# Antibody Swaps Against an HTH hxlR-Type Domain-Containing Protein

The target is an HTH hxlR-type domain-containing protein: MEGVVKIDSKGRKSVTNVCKEPCAIEKGMRLIGGKWKGSLIYHLKDGPVRFNDLARLLGGASKKMVDQRLKELEAEGMVIRKVISDRPIAVSYELTDFGRTALKILDDLRVWSESHKL

The starting antibody Fv, numbered sequentially along each chain: VH: QVQLQQSGPRLVRPSQTLSLTCAISGDSISTIGLSWSWIRQSPSRGLEWLGRTFVYHGLPDDYAVSVKSRITVNPDTSRNQFTLQLNSVTPEDTALYYCARVKSDERQNSKYFDYWGQGTLVTVSS VL: QSALTQPASVSGSPGQSITISCTGTSSDVSIIDHVSWYQQHPDKAPKVLLYEASKRPSGVSSRFSGSKSGNTASLTISGLQAEDQADYHCSSWATTRTGVFGGGTKLTVL

A model of the two together, with the target as the first chain:
């Protein structure tokens, strides 16, 4: 993924990115990065969690925001949504096997963040 | 063609550890998207899923609640095999044990056992 | 007790169609969406017949079909043949991490 900087005869710089777009790290960040998605995945590490409990665990996010991020994660194949009651309607989310593969990355990120008191 | 070949003892005494091996041919234990499971069968409980292991990314294993305190499923990538270790067995652990490959579809919201070992009858008695 | 319930036995005559049910025993209505079905002949390992309630793997006869309604998945065997005499098991995943099996159904071909 290294770029090559070239200078033409007029001193103008150009950069050629030899990494095919998107690069592997960028592809991963598109799936798990951004507000709330990593936190949602991490809070699902121990099994299914009801939507209202997930929203409560993310104290800085509205229910609408949590719902949107969960829809994105579901579309990406990272979580599945289950209706666990019809009356009253209750839903839970849980990681797919694919979604669980991100947990080691997120746990390492958690440790790094804590050790640097971010 | 994928084959799962089981081996291990057929008689284990109470309080000992039951240990079985499943050797994989025609596939790699490290294949992304697959996991590897042990299942047992007895007349009184029928088929009973015991647990599964993921080799890829070193994920924590999944175990049935009924055996969680006594079970370990260990992958061995260098030998392309995985083992079952069940500690502190009792006669209630007498069963026909199977290993199986767990396959998921693209969405990974459905899993099934597409290849099975031949089965190993293990008797736990004194 | 299992999260999936099957009848203990069913029987049919050659050429008939028979149906084996697999009913969820929890409030999780989605458990049957993930049902897979296995055929097991005596002294043999189970063999997968269907997954995701109704999909057939390559090499499985179209005589085996699956359906679901409410909290029940069903395996239907049409054109019953003597070699269909076997045990039939349904399975699903109560969570993405927890596998479960029904109690099994013995099919007798008369």
């Amino acid at each position: 993924m290294e770029g090559v900087v070239k200078i033409d005869s007029k001193g103008r710089k150009s950069v050629t990115n030899v990494c095919k777009e998107p690069c592997a790290i960028e592809k991963g960040m598109r799936l798990i990065g951004g507000k709330w998605k990593g936190s949602l995945i991490y809070h699902l590490k121990d099994g299914p969690v009801r939507f209202n409990d997930l929203a409560r665990l993310l104290g800085g996010a509205s229910k609408k925001m949590v719902d949107q991020r969960l829809k994105e994660l579901e579309a990406e194949g990272m979580v599945i949504r289950k209706v666990i009651s019809d009356r009253p309607i209750a839903v839970s989310y849980e990681l797919t096997d694919f979604g669980r593969t991100a947990l080691k990355i997120l746990d390492d990120l958690r440790v790094w963040s804590e050790s640097h008191k971010l | 063609q994928v084959q799962l070949q089981q081996s291990g003892p057929r008689l284990v005494r109470p309080s000992q550890t039951l240990s079985l091996t499943c050797a994989i041919s025609g596939d790699s234990i490290s294949t992304i998207g697959l996991s590897w499971s042990w299942i047992r069968q007895s007349p009184s409980r029928g088929l009973e899923w015991l647990g599964r292991t993921f080799v890829y990314h070193g994920l924590p294993d999944d175990y049935a609640v009924s055996v969680k305190s006594r079970i370990t499923v260990n992958p061995d990538t260098s030998r392309n095999q995985f083992t079952l270790q069940l500690n502190s067995v009792t006669p209630e652990d007498t069963a026909l044990y199977y290993c199986a490959r767990v396959k998921s579809d693209e969405r990974q919201n459905s899993k099934y056992f597409d290849y099975w070992g031949q089965g190993t009858l293990v008797t736990v008695s004194s | 007790q299992s999260a999936l319930t099957q009848p203990a036995s069913v029987s049919g005559s050659p050429g008939q169609s028979i149906t084996i049910s697999c009913t969820g025993t929890s409030s999780d209505v989605s458990i049957i969406d993930h049902v897979s079905w296995y055929q097991q002949h005596p002294d043999k390992a189970p063999k997968v017949l269907l997954y995701e309630a109704s999909k057939r793997p390559s090499g499985v006869s179209s005589r085996f079909s699956g359906s679901k309604s409410g909290n029940t998945a069903s395996l239907t065997i049409s054109g019953l043949q003597a070699e269909d005499q076997a045990d039939y098991h349904c399975s699903s995943w109560a969570t993405t991490r927890t596998g479960v099996f029904g109690g099994g159904t013995k099919l007798t071909v008369l």

Every structure and binding outcome here is predicted by computer rather than measured.

## Design 1: VH H57F

VH H57, in CDR-H2, rests against target T101. What happens to predicted affinity when H57F is introduced?

Result: Predicted affinity holds about steady, and the start remains the running best. Phenylalanine also meets T101, suggesting that either ring can serve. VL T95 loses contact with target P48, and VL T96 with target I80.

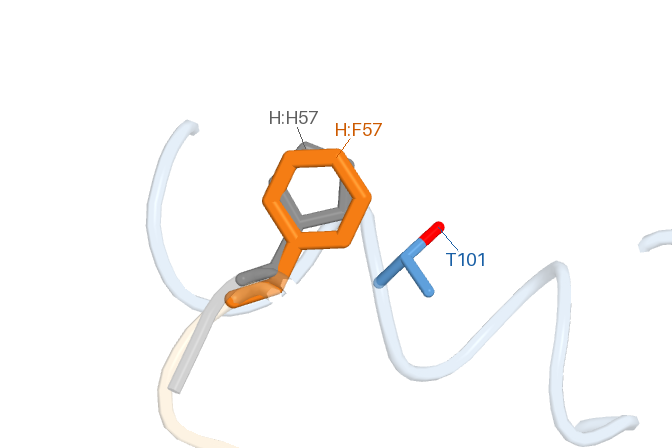
VH H57F beside target T101, with the old side chain gray, the new one orange and target residues blue. Throughout, dashed lines are the polar contacts of just the one model drawn; the text follows the consensus of the predictions, so the two can differ.

## Design 2: VH R107N and VL R97E

VH R107, in CDR-H3, grazes target G77 and T96. VL R97, in CDR-L3, lies against target R100 despite their like charges. Compared with the running best, does the R107N and R97E version have improved predicted binding?

Result: No, predicted binding declines sharply. The antibody cannot be placed reliably, so contacts offer no explanation, and neither swap can be blamed alone.

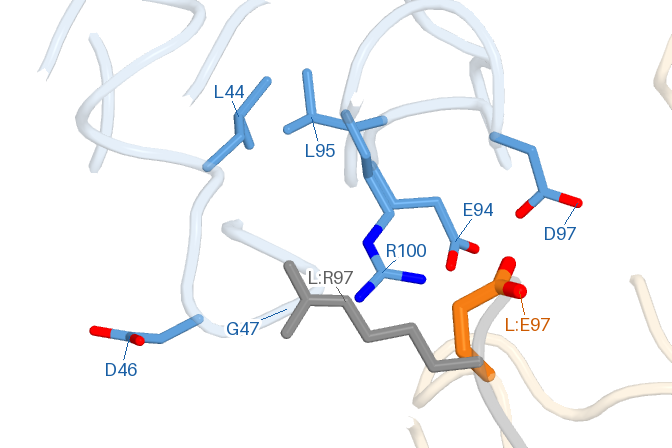
VL R97E, overlaid on the earlier pose, with target L44, D46, G47, E94, L95, D97 and R100.

## Design 3: VH S104D

VH S104, in CDR-H3, just reaches target D97. Which direction does predicted binding move with S104D?

Result: Steeply downward in the prediction, with no dependable docking. Aspartate may crowd this spot, and its negative charge may also repel D97.

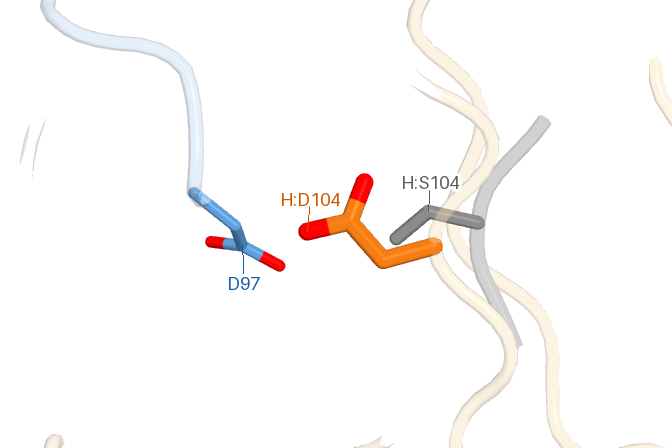
VH S104D, overlaid on the earlier pose, with target D97.

## Design 4: VH L59I

VH L59, in CDR-H2, sits against target R100 and T101. True or false: the L59I variant is predicted to outperform the running best.

Result: True, it is predicted to bind better and becomes the running best. Isoleucine keeps both contacts, while VH K111 gains a salt bridge to target D97 and VL T95 eases off target P48. Branching nearer the backbone may fit this helix surface better.

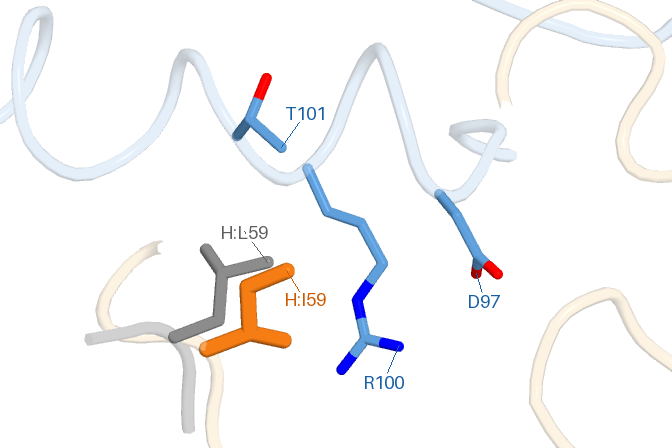
VH L59I with target D97, R100 and T101.

## Design 5: VL T95I

VL T95, in CDR-L3, brushes target K82 and E94. What happens to predicted affinity when T95I is introduced?

Result: Predicted affinity falls sharply, and no trustworthy arrangement emerges. Isoleucine keeps threonine's branching but adds bulk and lacks its hydroxyl, which may suit these charged neighbors poorly.

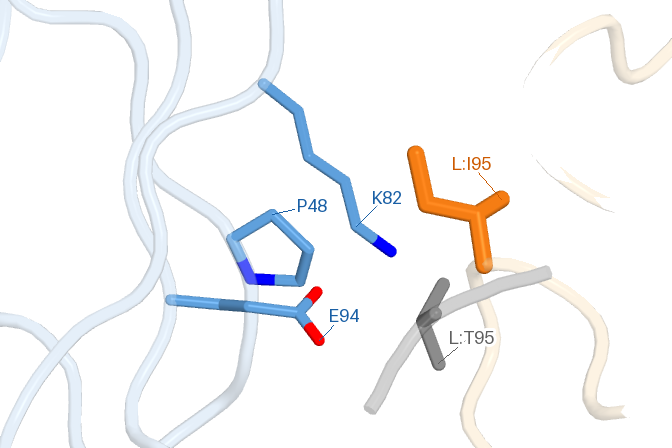
VL T95I with target P48, K82 and E94.

## Design 6: VH E106M

VH E106, in CDR-H3, lies against target D97 and F98, with a backbone-to-backbone hydrogen bond to F98. Does the E106M version improve on the running best's predicted binding?

Result: Yes, predicted binding improves, and E106M joins VH L59I in the running best. Methionine keeps those contacts and adds a backbone bond to D97. VH R107 gains a hydrogen bond to target E76's backbone, although VH N109 loses contacts with target T96 and D97, and VH K111 loses its salt bridge. A neutral, flexible chain probably relieves repulsion from D97 and suits the F98 ring.

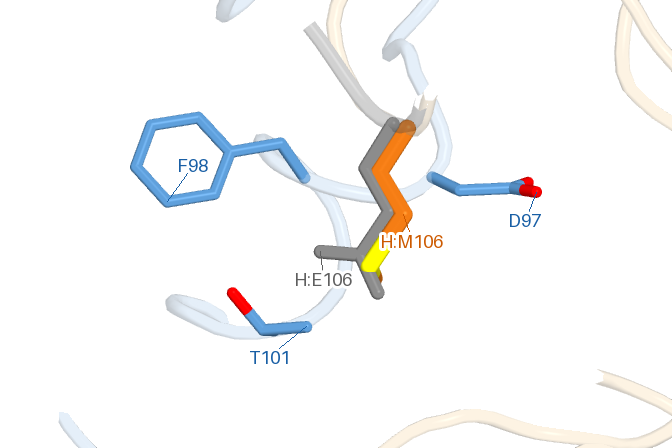
VH E106M with target D97, F98 and T101.

## Design 7: VH M106L

VH M106 nestles against target D97 and F98 and bonds to both backbones. Which direction does predicted binding move with M106L?

Result: Modelled binding moves downward, so methionine stays. Leucine holds on to F98 but loses both interactions with D97. Being hydrophobic seems insufficient here, and an unbranched chain may fit more easily.

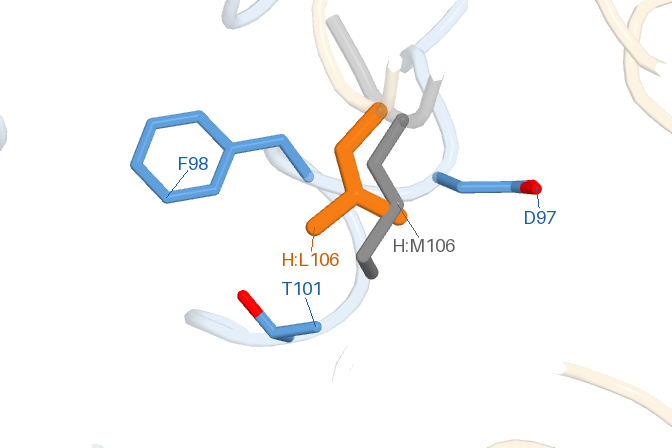
VH M106L with target D97, F98 and T101.

## Design 8: VH F54R

VH F54, in CDR-H2, presses against target D97. True or false: the F54R variant is predicted to outperform the running best.

Result: False, it is predicted to underperform badly, with no reliable placement. Arginine could in principle pair with D97, but the ring's shape may matter more, and another positive charge near VH R52 and target R100 may be costly.

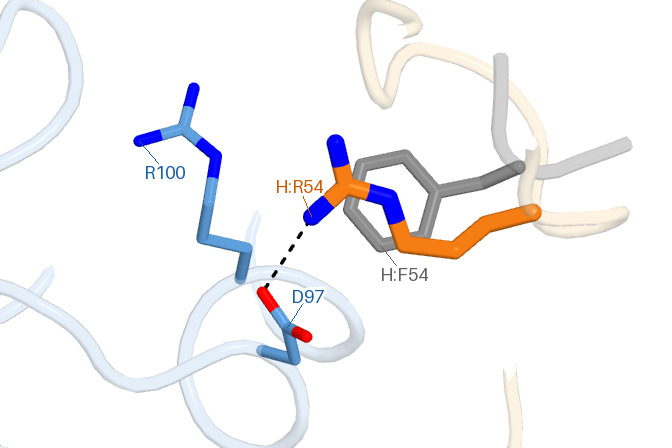
VH F54R with target D97 and R100.

## Design 9: VH Y56T

VH Y56, in CDR-H2, leans on target T101. What happens to predicted affinity when Y56T is introduced?

Result: Computed affinity holds roughly steady, and the swap is not kept. Threonine makes no consistent target contact, while VL D28 picks up target K82. The tyrosine contact appears dispensable, or the new contact offsets its loss.

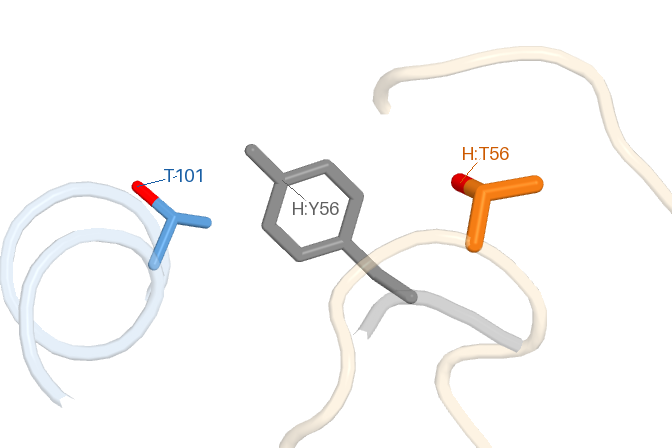
VH Y56T with target T101.

## Design 10: VH S104R

VH S104 makes only glancing contact with target D97. Compared with the running best, does the S104R version have improved predicted binding?

Result: No, predicted binding declines greatly. Arginine settles against target D97 and F98, VH K111 regains its salt bridge, and VL T96 meets target I80. However, VH M106 loses both backbone bonds and its packing against D97. Since both charges fare badly at VH 104, the loop probably needs a small, neutral residue there.

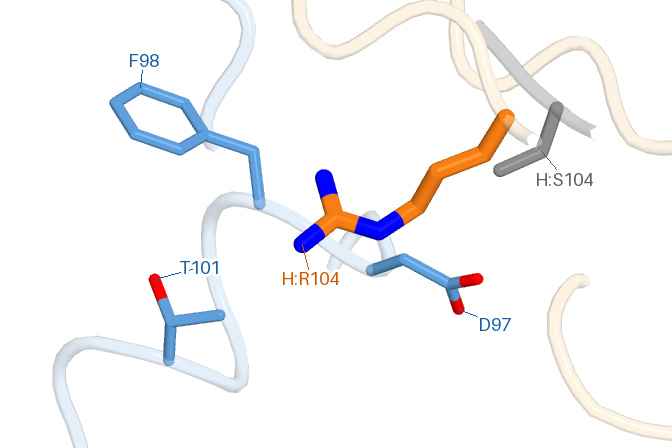
VH S104R with target D97, F98 and T101.

## Design 11: VH M106P and VL A94L

VH M106 contacts and hydrogen-bonds to target D97 and F98. VL A94, in CDR-L3, bonds through its backbone to target K82. Which direction does predicted binding move with M106P and A94L?

Result: Downward, by prediction. Both positions keep their contacts, but VH R107 loses its bond to target E76. Proline's stiffness or leucine's bulk could be responsible, and this pairing cannot separate them.

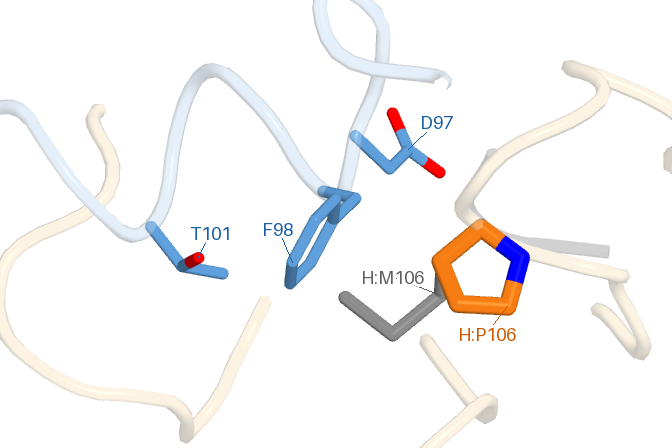
VH M106P with target D97, F98 and T101.

## Design 12: VL T95Y

VL T95 lightly touches target P48, K82 and E94. True or false: the T95Y variant is predicted to outperform the running best.

Result: False, it is expected to underperform. Tyrosine spreads across target P48, K82 and I84, but VL A94 loses its backbone bond to K82. As with isoleucine, a larger side chain may disturb how this loop sits.

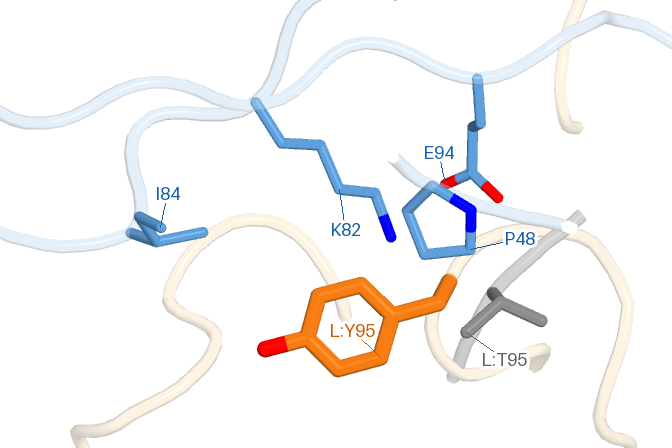
VL T95Y with target P48, K82, I84 and E94.

## Design 13: VH H57F and VH Q108K

VH H57 now grazes target K104, while VH Q108, in CDR-H3, skims target I80 and T96. What happens to predicted affinity when H57F and Q108K are introduced together?

Result: Predicted affinity rises, and both swaps enter the running best. Phenylalanine rests on target T101, while lysine only brushes target T96. VH M106 adds a backbone hydrogen bond to target T96, and VL D28 meets target K82. H57F alone ties in the starting background, so the gain could reflect Q108K, the pairing or the changed background.

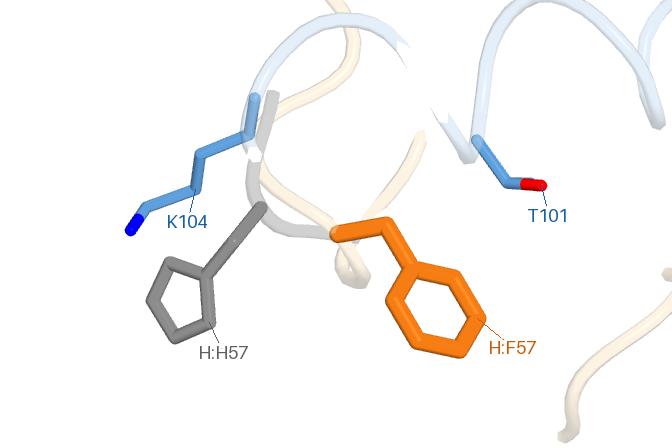
VH H57F with target T101 and K104.

## Design 14: VH F57S and VH R107M

VH F57 contacts target T101. VH R107 lies against target G77 and F98 and bonds to target E76's backbone. Does the F57S and R107M version improve on the running best's predicted binding?

Result: No, predicted binding declines. Serine gives up T101 and only skims target K104. Methionine keeps G77 and F98 but lacks arginine's hydrogen bond to E76. Either loss could account for the drop.

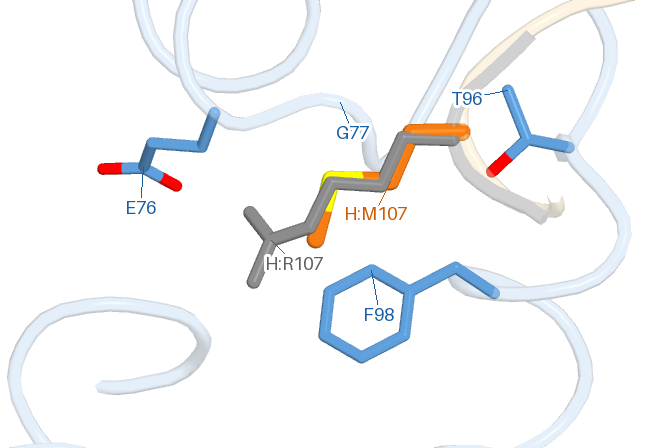
VH R107M with target E76, G77, T96 and F98.

## Design 15: VH P60I

VH P60, in CDR-H2, hydrogen-bonds through its backbone to target R100. Which direction does predicted binding move with P60I?

Result: Nowhere much; modelled binding stays about flat, and proline is retained. Isoleucine only grazes R100, and VH I59 loses its packing against target R100 and T101. The contacts do not explain why these losses cost so little.

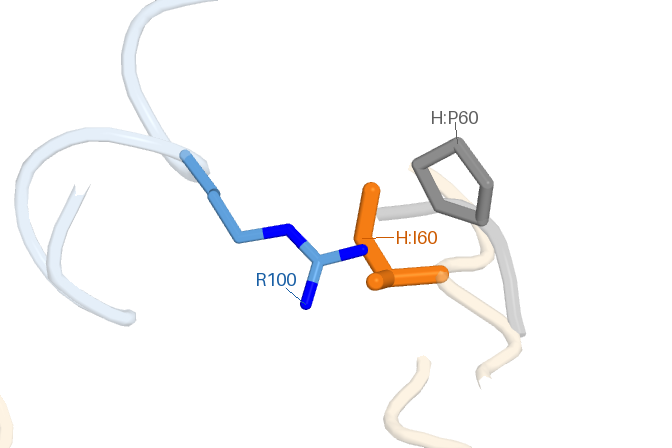
VH P60I with target R100.

## Design 16: VH K111A

VH K111, in CDR-H3, now has only faint contact with target D97. True or false: the K111A variant is predicted to outperform the running best.

Result: False, it is predicted to underperform by a wide margin, and its placement is uncertain. This lysine forms a salt bridge with D97 in some other designs, so its charge may matter even at a distance. It may also support the loop's shape.

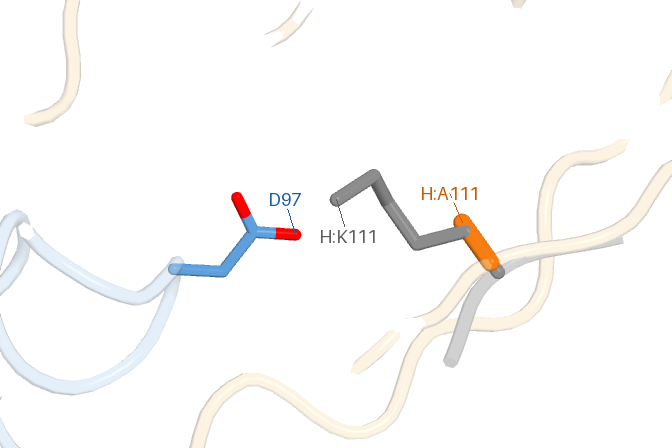
VH K111A, overlaid on the earlier pose, with target D97.

## The overall best

Design 13, carrying VH L59I, E106M, H57F and Q108K, is the overall best. It is predicted to bind far better than the start, with moderate confidence in its modelled interface.

Its sequence: VH: QVQLQQSGPRLVRPSQTLSLTCAISGDSISTIGLSWSWIRQSPSRGLEWLGRTFVYFGIPDDYAVSVKSRITVNPDTSRNQFTLQLNSVTPEDTALYYCARVKSDMRKNSKYFDYWGQGTLVTVSS VL: QSALTQPASVSGSPGQSITISCTGTSSDVSIIDHVSWYQQHPDKAPKVLLYEASKRPSGVSSRFSGSKSGNTASLTISGLQAEDQADYHCSSWATTRTGVFGGGTKLTVL

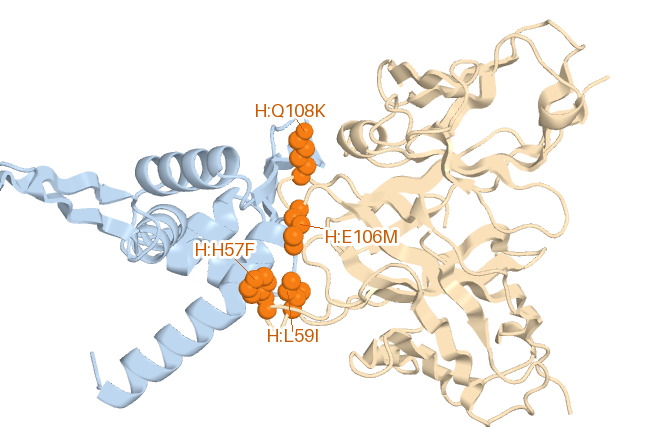
The whole final complex, with the target pale blue, the binder pale orange and side chains that differ from the start as orange spheres.

## What this target wants from a binder

The predictions favor an interface centered on target D97, F98, R100 and T101. VH R52 forms a salt bridge with D97, and the framework residue VH D62 forms one with R100. Around these pairs, the favored side chains are an aromatic ring at VH 54 and isoleucine at VH 59. Phenylalanine at VH 57 is favored in company with lysine at VH 108, while VH 56 and 60 each tolerate the one swap tried.

In CDR-H3, the predictions favor a small, neutral serine at VH 104, a positive lysine at VH 111, and a flexible methionine at VH 106, whose backbone bonds to the target. VH R107 extends the interface to target E76.

On the light chain, VL T96 engages target I80, E94 and L95, VL D28 and A94 hold target K82, and VL R97 reaches target K45 and R100. A small, polar threonine is preferred at VL 95.

The predictions argue against larger charged residues at VH 104, arginine at VH 54, glutamate or leucine at VH 106, alanine at VH 111, and bulk at VL 95. They also discourage gaining side-chain contacts at the expense of the backbone hydrogen bonds made by CDR-H3 and CDR-L3.